The target is a ferredoxin from Halanaerobiaceae, with the sequence: MANPEDKFPENVRGPFFVDEGCISCGLCMEKAPYNFTFTVGDKHAIVNKQPETEEEQEQCMEALKSCPVDAIGFQ

The starting binder is an antibody Fv, numbered sequentially along each chain: VH: EVQLVESGGGLVQPGGSLRLSCAASGFTSDISLMHWVRQAPGKGLEWVASILSEVDMISYADSVKGRFTISADTSKNTAYLQMNSLRAEDTAVYYCARGDYEKKGNGLSYWGQGTLVTVSS VL: DIQMTQSPSSLSASVGDRVTITCRASQSVRRLFAWYQQKPGKAPKLLIYSASNLQSGVPSRFSGSRSGTDFTLTISSLQPEDFATYYCQQRPSGEQLMLTFGQGTKVEIK

Co-folded model of the target and the binder:
């Protein structure tokens, strides 16, 4: 389970976040392309926009469920 | 009923090839991060290779890079390790392993029983 | 490369003893740390994931902790079934699927 205490500082404020467990696989960007991106230097993923529509919300939840290392959380 | 079963091990001469299989069953999702980890007789665990087939992401240990190829067939829920140019130091029990991505964190919760590869001249 | 220094490489202990095993990572890793138990002829068994979380079905006498780049497995009161070899494992944060294992700690009966 992703830990809010270990979330990356580059995540925009809001309920979805990426924590330090990220392996930079890019799956979250495939599932929720409007809401996740890699940081400058492509070291890890972050949430760059919180979901604004029901579709984006469902996509972010799918990204959370699909993360192979459980690095995406919802608070 | 979750199970990982390795197969394909055996005795081979140096320079030879073997193909290992890791058949997965009982998992609720076919999407998986799969790992090969080996253990030489009397020695510790050594990571060999990993694949996340959904995004074609693959990594190898330096000791096997260029000689081993990991792949997966998601329709058969099976991962493979093609081992070429085998050396005596590749002698080991080869395990496949995966995490429990259903919220168990990033540890390797599932391991097969291993398949022995012996490279002897 | 990221390296793990696991210590001690072996130890002798009695039933009831408190046992502590330490792994040091060569560079900062986050919560991508796990501990495994292995008995002869068997596959490794996950004990601790994400540095301090107890895997389901593992007795509560096992605990894990982190201080900087030092990661510790503790067995609070050693039981006969705990004589085994223990491995730490890290998963590097970032771009790769790499795993790195410590060299192992064999826990033997005194």
């Amino acid at each position: 389970m992703a830990n809010p205490e270990d979330k990356f500082p580059e995540n925009v404020r809001g309920p979805f976040f990426v924590d330090e467990g990220c392996i930079s696989c890019g799956l979250c960007m495939e599932k929720a392309p409007y809401n996740f991106t890699f940081t400058v230097g492509d070291k890890h993923a972050i949430v760059n926009k919180q979901p604004e529509t029901e579709e984006e919300q469902e996509q972010c939840m799918e990204a959370l469920k699909s993360c192979p290392v459980d690095a995406i959380g919802f608070q | 009923e979750v199970q990982l079963v390795e197969s394909g091990g055996g005795l081979v001469q140096p320079g030879g090839s073997l193909r290992l299989s890791c058949a997965a069953s009982g998992f609720t999702s076919d999407i998986s991060l799969m790992h090969w980890v080996r253990q030489a007789p009397g020695k510790g665990l050594e990571w060999v290779a990993s694949i996340l087939s959904e995004v074609d992401m693959i990594s190898y240990a330096d000791s096997v890079k260029g000689r081993f190829t990991i792949s997966a067939d998601t329709s058969k829920n099976t991962a493979y390790l093609q081992m070429n140019s085998l050396r005596a130091e590749d002698t080991a029990v080869y395990y496949c392993a995966r995490g429990d991505y259903e919220k168990k964190g990033n540890g390797l919760s599932y391991w097969g029983q291993g398949t022995l590869v012996t490279v002897s001249s | 490369d990221i390296q793990m220094t696991q210590s001690p490489s072996s130890l002798s202990a009695s039933v009831g003893d408190r046992v502590t095993i330490t792994c040091r990572a060569s560079q900062s890793v986050r919560r991508l740390f796990a501990w495994y138990q292995q008995k002869p002829g068997k596959a490794p068994k996950l004990l601790i994931y994400s540095a301090s979380n107890l895997q389901s079905g593992v007795p509560s006498r096992f605990s894990g902790s982190r201080s900087g780049t030092d990661f510790t497995l503790t067995i609070s009161s050693l039981q006969p079934e705990d004589f085994a070899t223990y491995y730490c494992q890290q998963r590097p944060s970032g771009e790769q699927l790499m795993l790195t294992f410590g060299q192992g700690t064999k826990v033997e009966i005194k």

All structures and binding outcomes described here are computational estimates, and none has been measured.

The first mutant is light-chain R30→K/L32→I. R30 forms a salt bridge with target E20, and L32 rests against target G21. In predicted binding, the pair leaves the binder on par with the starting design, which remains the parent sequence. K30 still touches E20 but without the salt bridge, and I32 has no steady partner. Light-chain R31 also releases target D6, while heavy-chain K104 reaches target D70, a gain that may offset the losses.

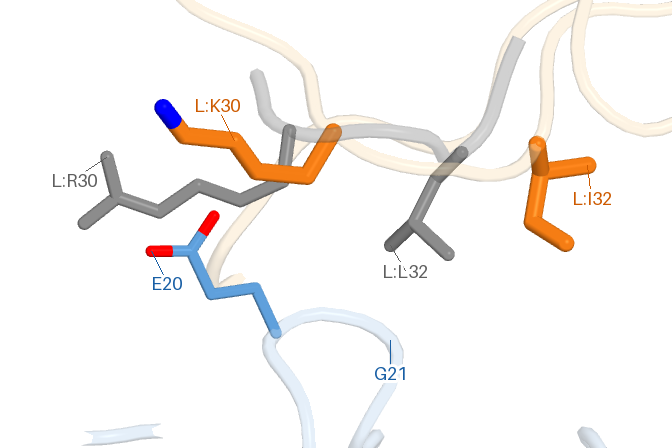
Light-chain R30→K/L32→I beside target E20 and G21, with old side chains in gray, new ones in orange and target residues in blue. The close-ups each come from a single predicted structure, whose polar contacts are dashed; the text counts only contacts that most of the models share.

The next mutant combines heavy-chain L52→T with light-chain R31→Y/L32→N/G94→K. L52 lies against target C25 and P68, R31 pairs with target D6, L32 meets target G21, and G94 grazes the target loop around I23. With these mutations, the modelled complex seems more loosely bound, and they are dropped. No reliable pose emerges, so contacts cannot show which mutation is responsible.

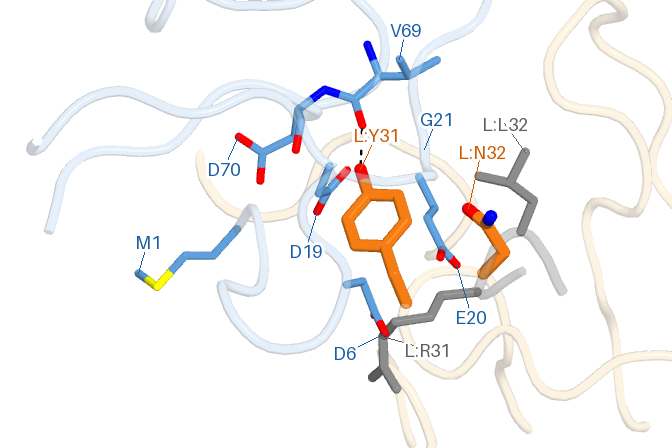
Light-chain R31→Y/L32→N, with target residues including D6, D19, E20 and G21.

Heavy-chain L33→I alters a CDR-H1 residue that only brushes target P68 and V69. Grafting it onto the parent sequence improves the predicted grip on the target, and it is carried forward. I33 lightly touches the same residues and target I23. Heavy-chain K104 gains a backbone hydrogen bond to target D70, although heavy-chain Y101 and light-chain R31 lose their packing against target P68 and D6, respectively. The benefit may be indirect, with the β-branched isoleucine adjusting how the neighboring CDR-H3 sits.

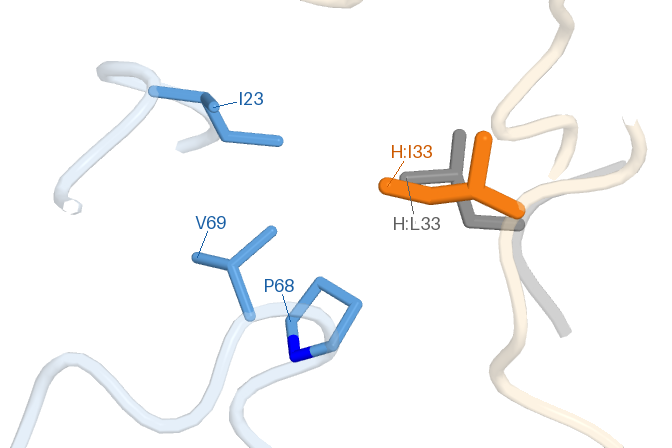
Heavy-chain L33→I near target I23, P68 and V69.

Light-chain Q96→G/L97→V shortens two CDR-L3 residues, both in marginal contact with target I23. One would expect this mutant to bind about as tightly as the parent sequence, which is retained. G96 forms a backbone-to-backbone hydrogen bond with I23, V97 settles against the same residue, and light-chain E95 meets target S24. The added flexibility of glycine may cancel what these contacts provide.

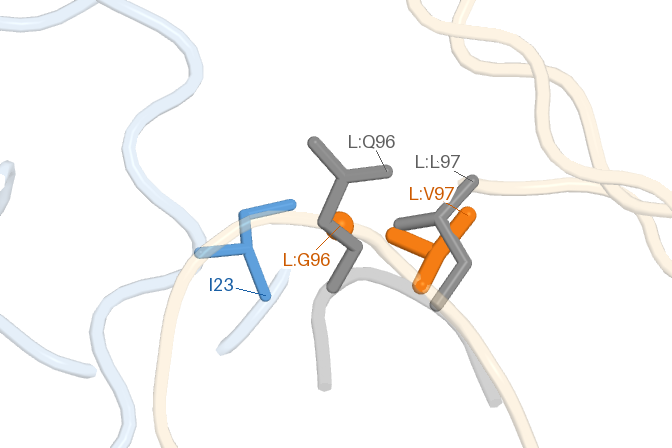
Light-chain Q96→G/L97→V next to target I23.

Light-chain S93→R replaces a CDR-L3 serine that hydrogen-bonds to the backbone of target E20. The mutation is predicted to be a wash and is not adopted. R93 finds no steady contact, which suggests that the serine's hydrogen bond contributes little.

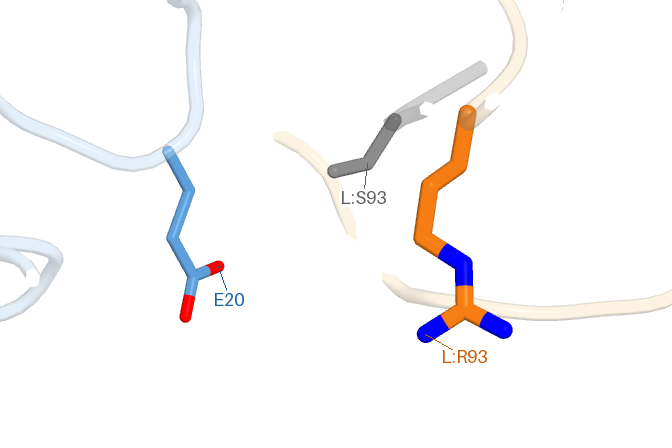
Light-chain S93→R beside target E20.

Light-chain R31→Y removes a CDR-L1 arginine that, in the current parent sequence, touches target A2 and forms a salt bridge with target D19. If it is introduced, binding is predicted to weaken, so the arginine stays. Y31 lies against target N3 and D19 and hydrogen-bonds to the latter. A neutral hydrogen bond is probably a poor substitute for a positive charge beside this acidic surface.

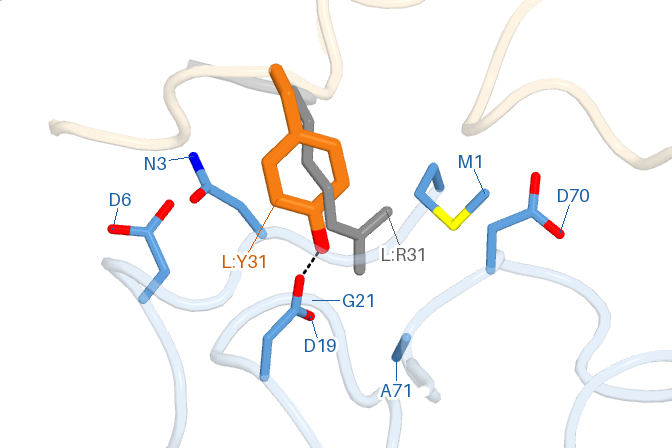
Light-chain R31→Y among target residues including N3, D6 and D19.

Heavy-chain L52→I is next paired with light-chain R31→N. The leucine, in CDR-H2, spans target C25 and P68, while the arginine engages target A2 and D19. In predicted binding, the pair makes the binder far inferior to the parent sequence, and it is discarded. The pose shifts, I52 keeps only P68, and N31 merely skims target D6. Losing a nonpolar contact and a salt bridge together plausibly unseats the binder, though their shares cannot be separated.

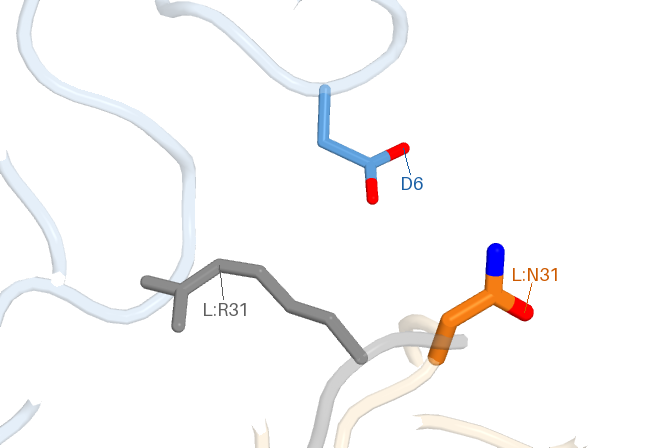
Light-chain R31→N near target D6, with the old binder superimposed on the new pose.

Another mutant joins heavy-chain I31→V/K103→S to light-chain R30→L/S93→R. I31 rests on target L27, K103 grazes target D70, R30 grazes target E5 and D6, and S93 bonds to the backbone of target E20. With these mutations, the modelled complex seems more tightly bound, and the mutant becomes the parent sequence. V31 covers both L27 and target P68, S103 has no steady contact, L30 lies against D6, and R93 forms a salt bridge with E20. Heavy-chain K104 trades its backbone hydrogen bond with D70 for a bond to the backbone of target C67, and heavy-chain N106 bonds to that of target V69. No single mutation can be credited. S93→R alone is neutral, so its salt bridge seems to depend on the accompanying changes.

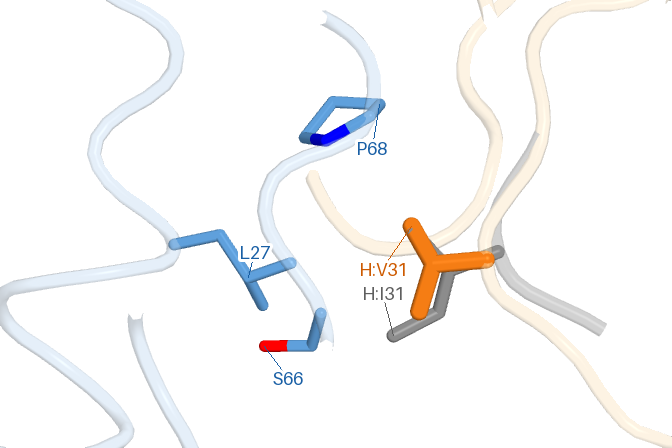
Heavy-chain I31→V with target L27, S66 and P68.

Heavy-chain L52→I/E102→R changes the leucine on target C25 and P68, together with a CDR-H3 glutamate at the fringe of target D70. Grafting the pair onto the parent sequence loosens its predicted grip, and neither is kept. I52 again loses C25, and R102 finds no lasting partner despite the acidic surface nearby. The bond from heavy-chain N106 to target V69 disappears, as does the salt bridge from light-chain R31 to target D19. Leucine, which branches farther from the backbone than isoleucine, may be better shaped to reach C25.

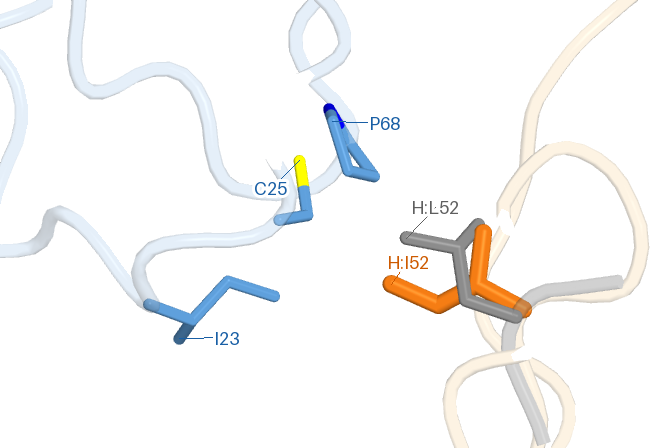
Heavy-chain L52→I facing target I23, C25 and P68.

Light-chain L30→R/L97→W replaces one leucine lying against target D6 and another that brushes target I23. One would expect this mutant to bind more weakly than the parent sequence, which therefore stands. R30 forms salt bridges with target E5 and D6, and W97 covers target I23 and V69. However, heavy-chain V31 loses target P68 and heavy-chain M57 loses target C25. The bulky indole may wedge the target away from the heavy chain, at a cost that the new charge pairs do not repay.

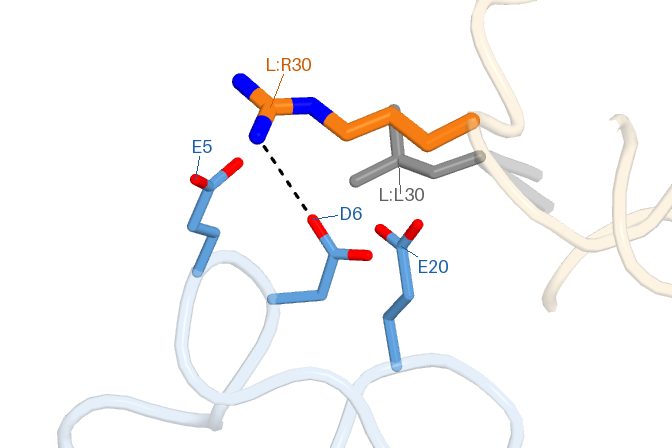
Light-chain L30→R with target E5, D6 and E20.

Heavy-chain L52→G/M57→A trims two CDR-H2 side chains. L52 contacts target C25 and P68, and M57 contacts target I23 and C25. The pair is predicted to be a major setback and is set aside. The complex cannot be modelled with confidence, but the likeliest explanation is that glycine and alanine are too small to cover this nonpolar patch.

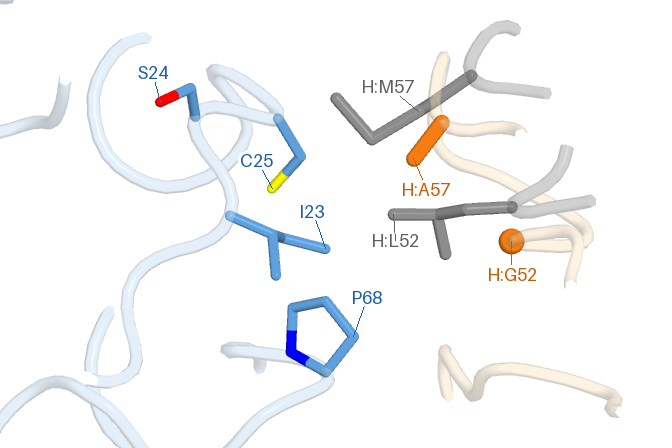
Heavy-chain L52→G/M57→A with target I23, S24, C25 and P68.

Heavy-chain K104→R/G105→A lies in CDR-H3. K104 hydrogen-bonds to the backbone of target K65 and C67, lies along target P68 and forms a salt bridge with target D70, while G105 shares a backbone hydrogen bond with P68. If the pair is introduced, binding is predicted to improve, and it enters the parent sequence. R104 keeps the salt bridge, bonds to the backbone of target L64 and C67, and extends its packing to target V69. A105 only brushes V69 and D70, and heavy-chain N106 loses its bond to V69. Elsewhere, heavy-chain E54 meets target L27, and light-chain R31 exchanges target D19 for E5. The broad guanidinium group may suit this cluster of carbonyls and a carboxylate, although the alanine could also contribute.

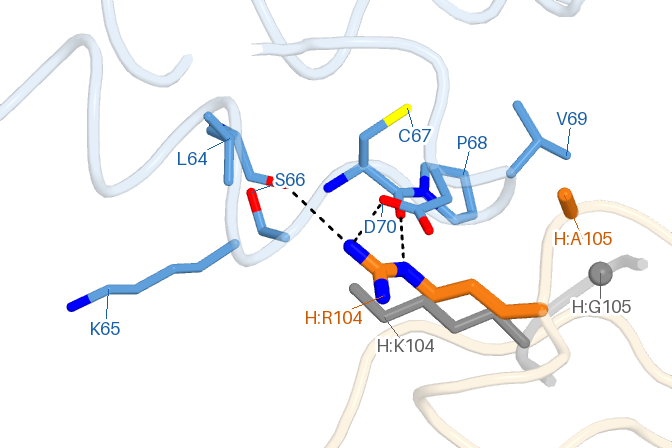
Heavy-chain K104→R/G105→A along target residues L64 to D70.

Heavy-chain V31→M/A105→I enlarges the valine resting on target L27 and P68 and the alanine bordering target V69 and D70. In predicted binding, this makes the binder far inferior to the parent sequence, which is unchanged. M31 touches L27 and target S66 but not P68, and I105 has no steady contact. Heavy-chain R104 loses its hold on target C67 and P68, and light-chain L30 leaves target E20, while light-chain R31 picks up target A2, D19 and V69. The extra bulk probably disturbs the close fit around P68.

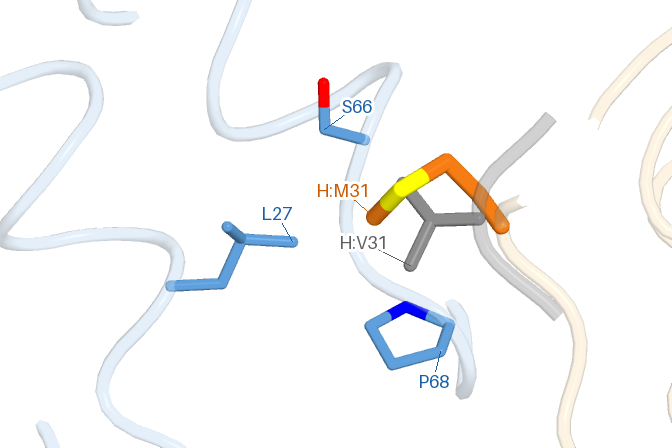
Heavy-chain V31→M with target L27, S66 and P68.

Heavy-chain Y101→L is combined with light-chain R31→H. Y101 lightly touches target K65, and R31 forms salt bridges with target E5 and D6. With these mutations, the modelled complex seems more loosely bound, and they are not retained. L101 grazes target D70, and H31 offers a hydrogen bond to target N3 in place of the salt bridges. Heavy-chain R104 gains a bond to the K65 backbone, while heavy-chain E54 leaves target L27. Histidine is mostly uncharged at neutral pH, so lost charge is a plausible cause, as with tyrosine at this position.

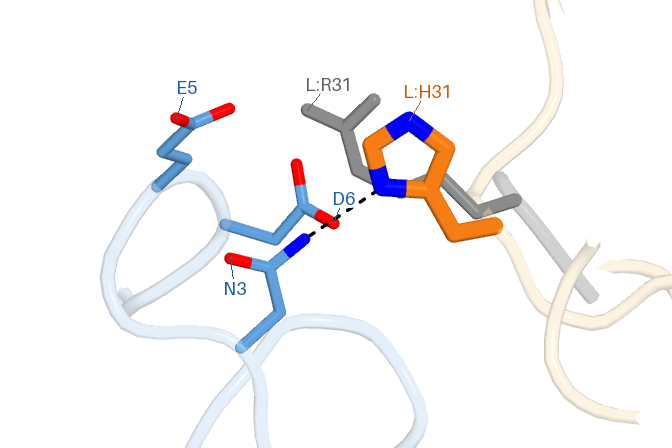
Light-chain R31→H beside target N3, E5 and D6.

Heavy-chain R104→F exchanges the arginine that bonds to the backbone of target L64 and C67, lies along target P68 and V69, and pairs with target D70. Grafting it onto the parent sequence greatly loosens the predicted grip, so the arginine is kept. F104 touches only D70, and heavy-chain E54 loses target L27. Phenylalanine is large and flat but has neither a charge nor side-chain hydrogen-bond donors, which suggests that this site needs polar chemistry as well as size.

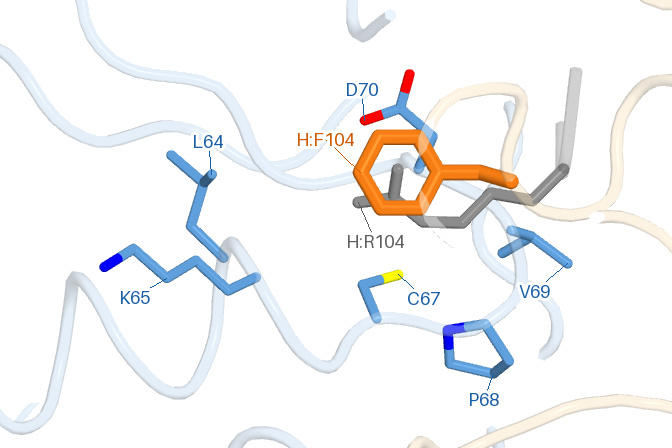
Heavy-chain R104→F with target residues including L64, C67, P68 and D70.

Light-chain E95→D/Q96→N shortens two CDR-L3 side chains by one methylene each. E95 has no steady target contact, and Q96 just reaches target I23. One would expect this mutant to bind more tightly than the parent sequence, and it is adopted. D95 skims target I23 and S24, N96 remains marginal at I23, and heavy-chain E54 loses target L27. These contacts do not explain the gain, which might instead come from the loop's conformation.

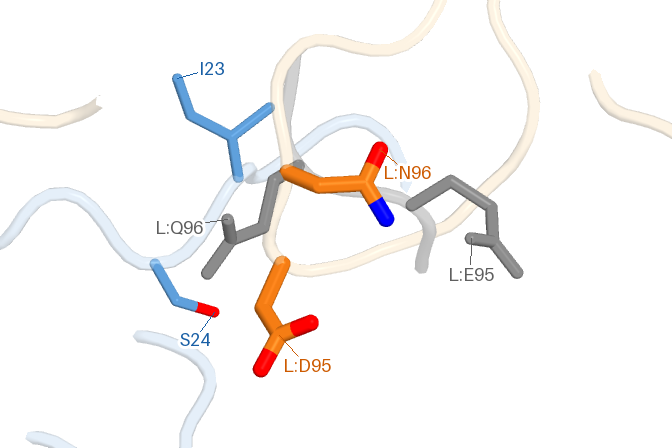
Light-chain E95→D/Q96→N near target I23 and S24, with the old binder superimposed on the new pose.

The best design overall carries heavy-chain I31→V/L33→I/K103→S/K104→R/G105→A and light-chain R30→L/S93→R/E95→D/Q96→N. Its interface is modelled with confidence, and it is predicted to bind far better than the starting design. Its sequence is: VH: EVQLVESGGGLVQPGGSLRLSCAASGFTSDVSIMHWVRQAPGKGLEWVASILSEVDMISYADSVKGRFTISADTSKNTAYLQMNSLRAEDTAVYYCARGDYESRANGLSYWGQGTLVTVSS VL: DIQMTQSPSSLSASVGDRVTITCRASQSVLRLFAWYQQKPGKAPKLLIYSASNLQSGVPSRFSGSRSGTDFTLTISSLQPEDFATYYCQQRPRGDNLMLTFGQGTKVEIK

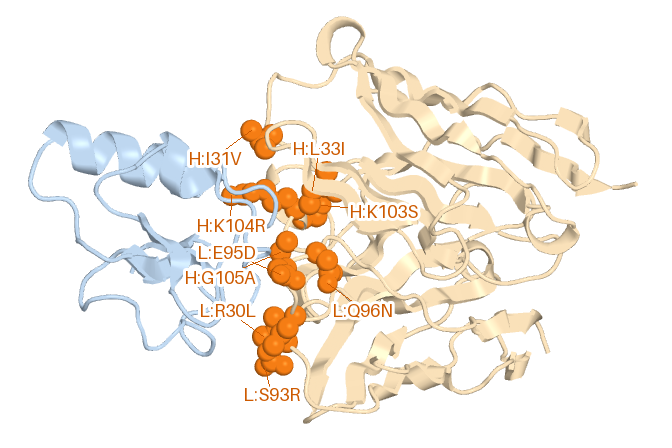
The final complex, with the target in pale blue, the binder in pale orange and the side chains that differ from the start as orange spheres.

The predictions favor a binder that covers the target's nonpolar patch of I23, C25, L27 and P68 with closely fitting hydrophobic side chains, here heavy-chain V31, I33, L52, V55 and M57. Around that patch they favor well-placed arginines. Heavy-chain R104 pairs with target D70 and bonds to the nearby backbone, light-chain R31 and R93 pair with target E5 and E20, and light-chain R91 bonds to the backbone of target G21. Short polar residues are preferred as a pair at light-chain 95 and 96, for unclear reasons.

The clearest changes to avoid are uncharged replacements at heavy-chain 104 and light-chain 31. Combined mutants also argue against replacing heavy-chain L52, truncating heavy-chain M57, or adding bulk at heavy-chain 31 and 105 or light-chain 97. New salt bridges at the rim are not expected to help when they come at the expense of the fit around target C25 and P68.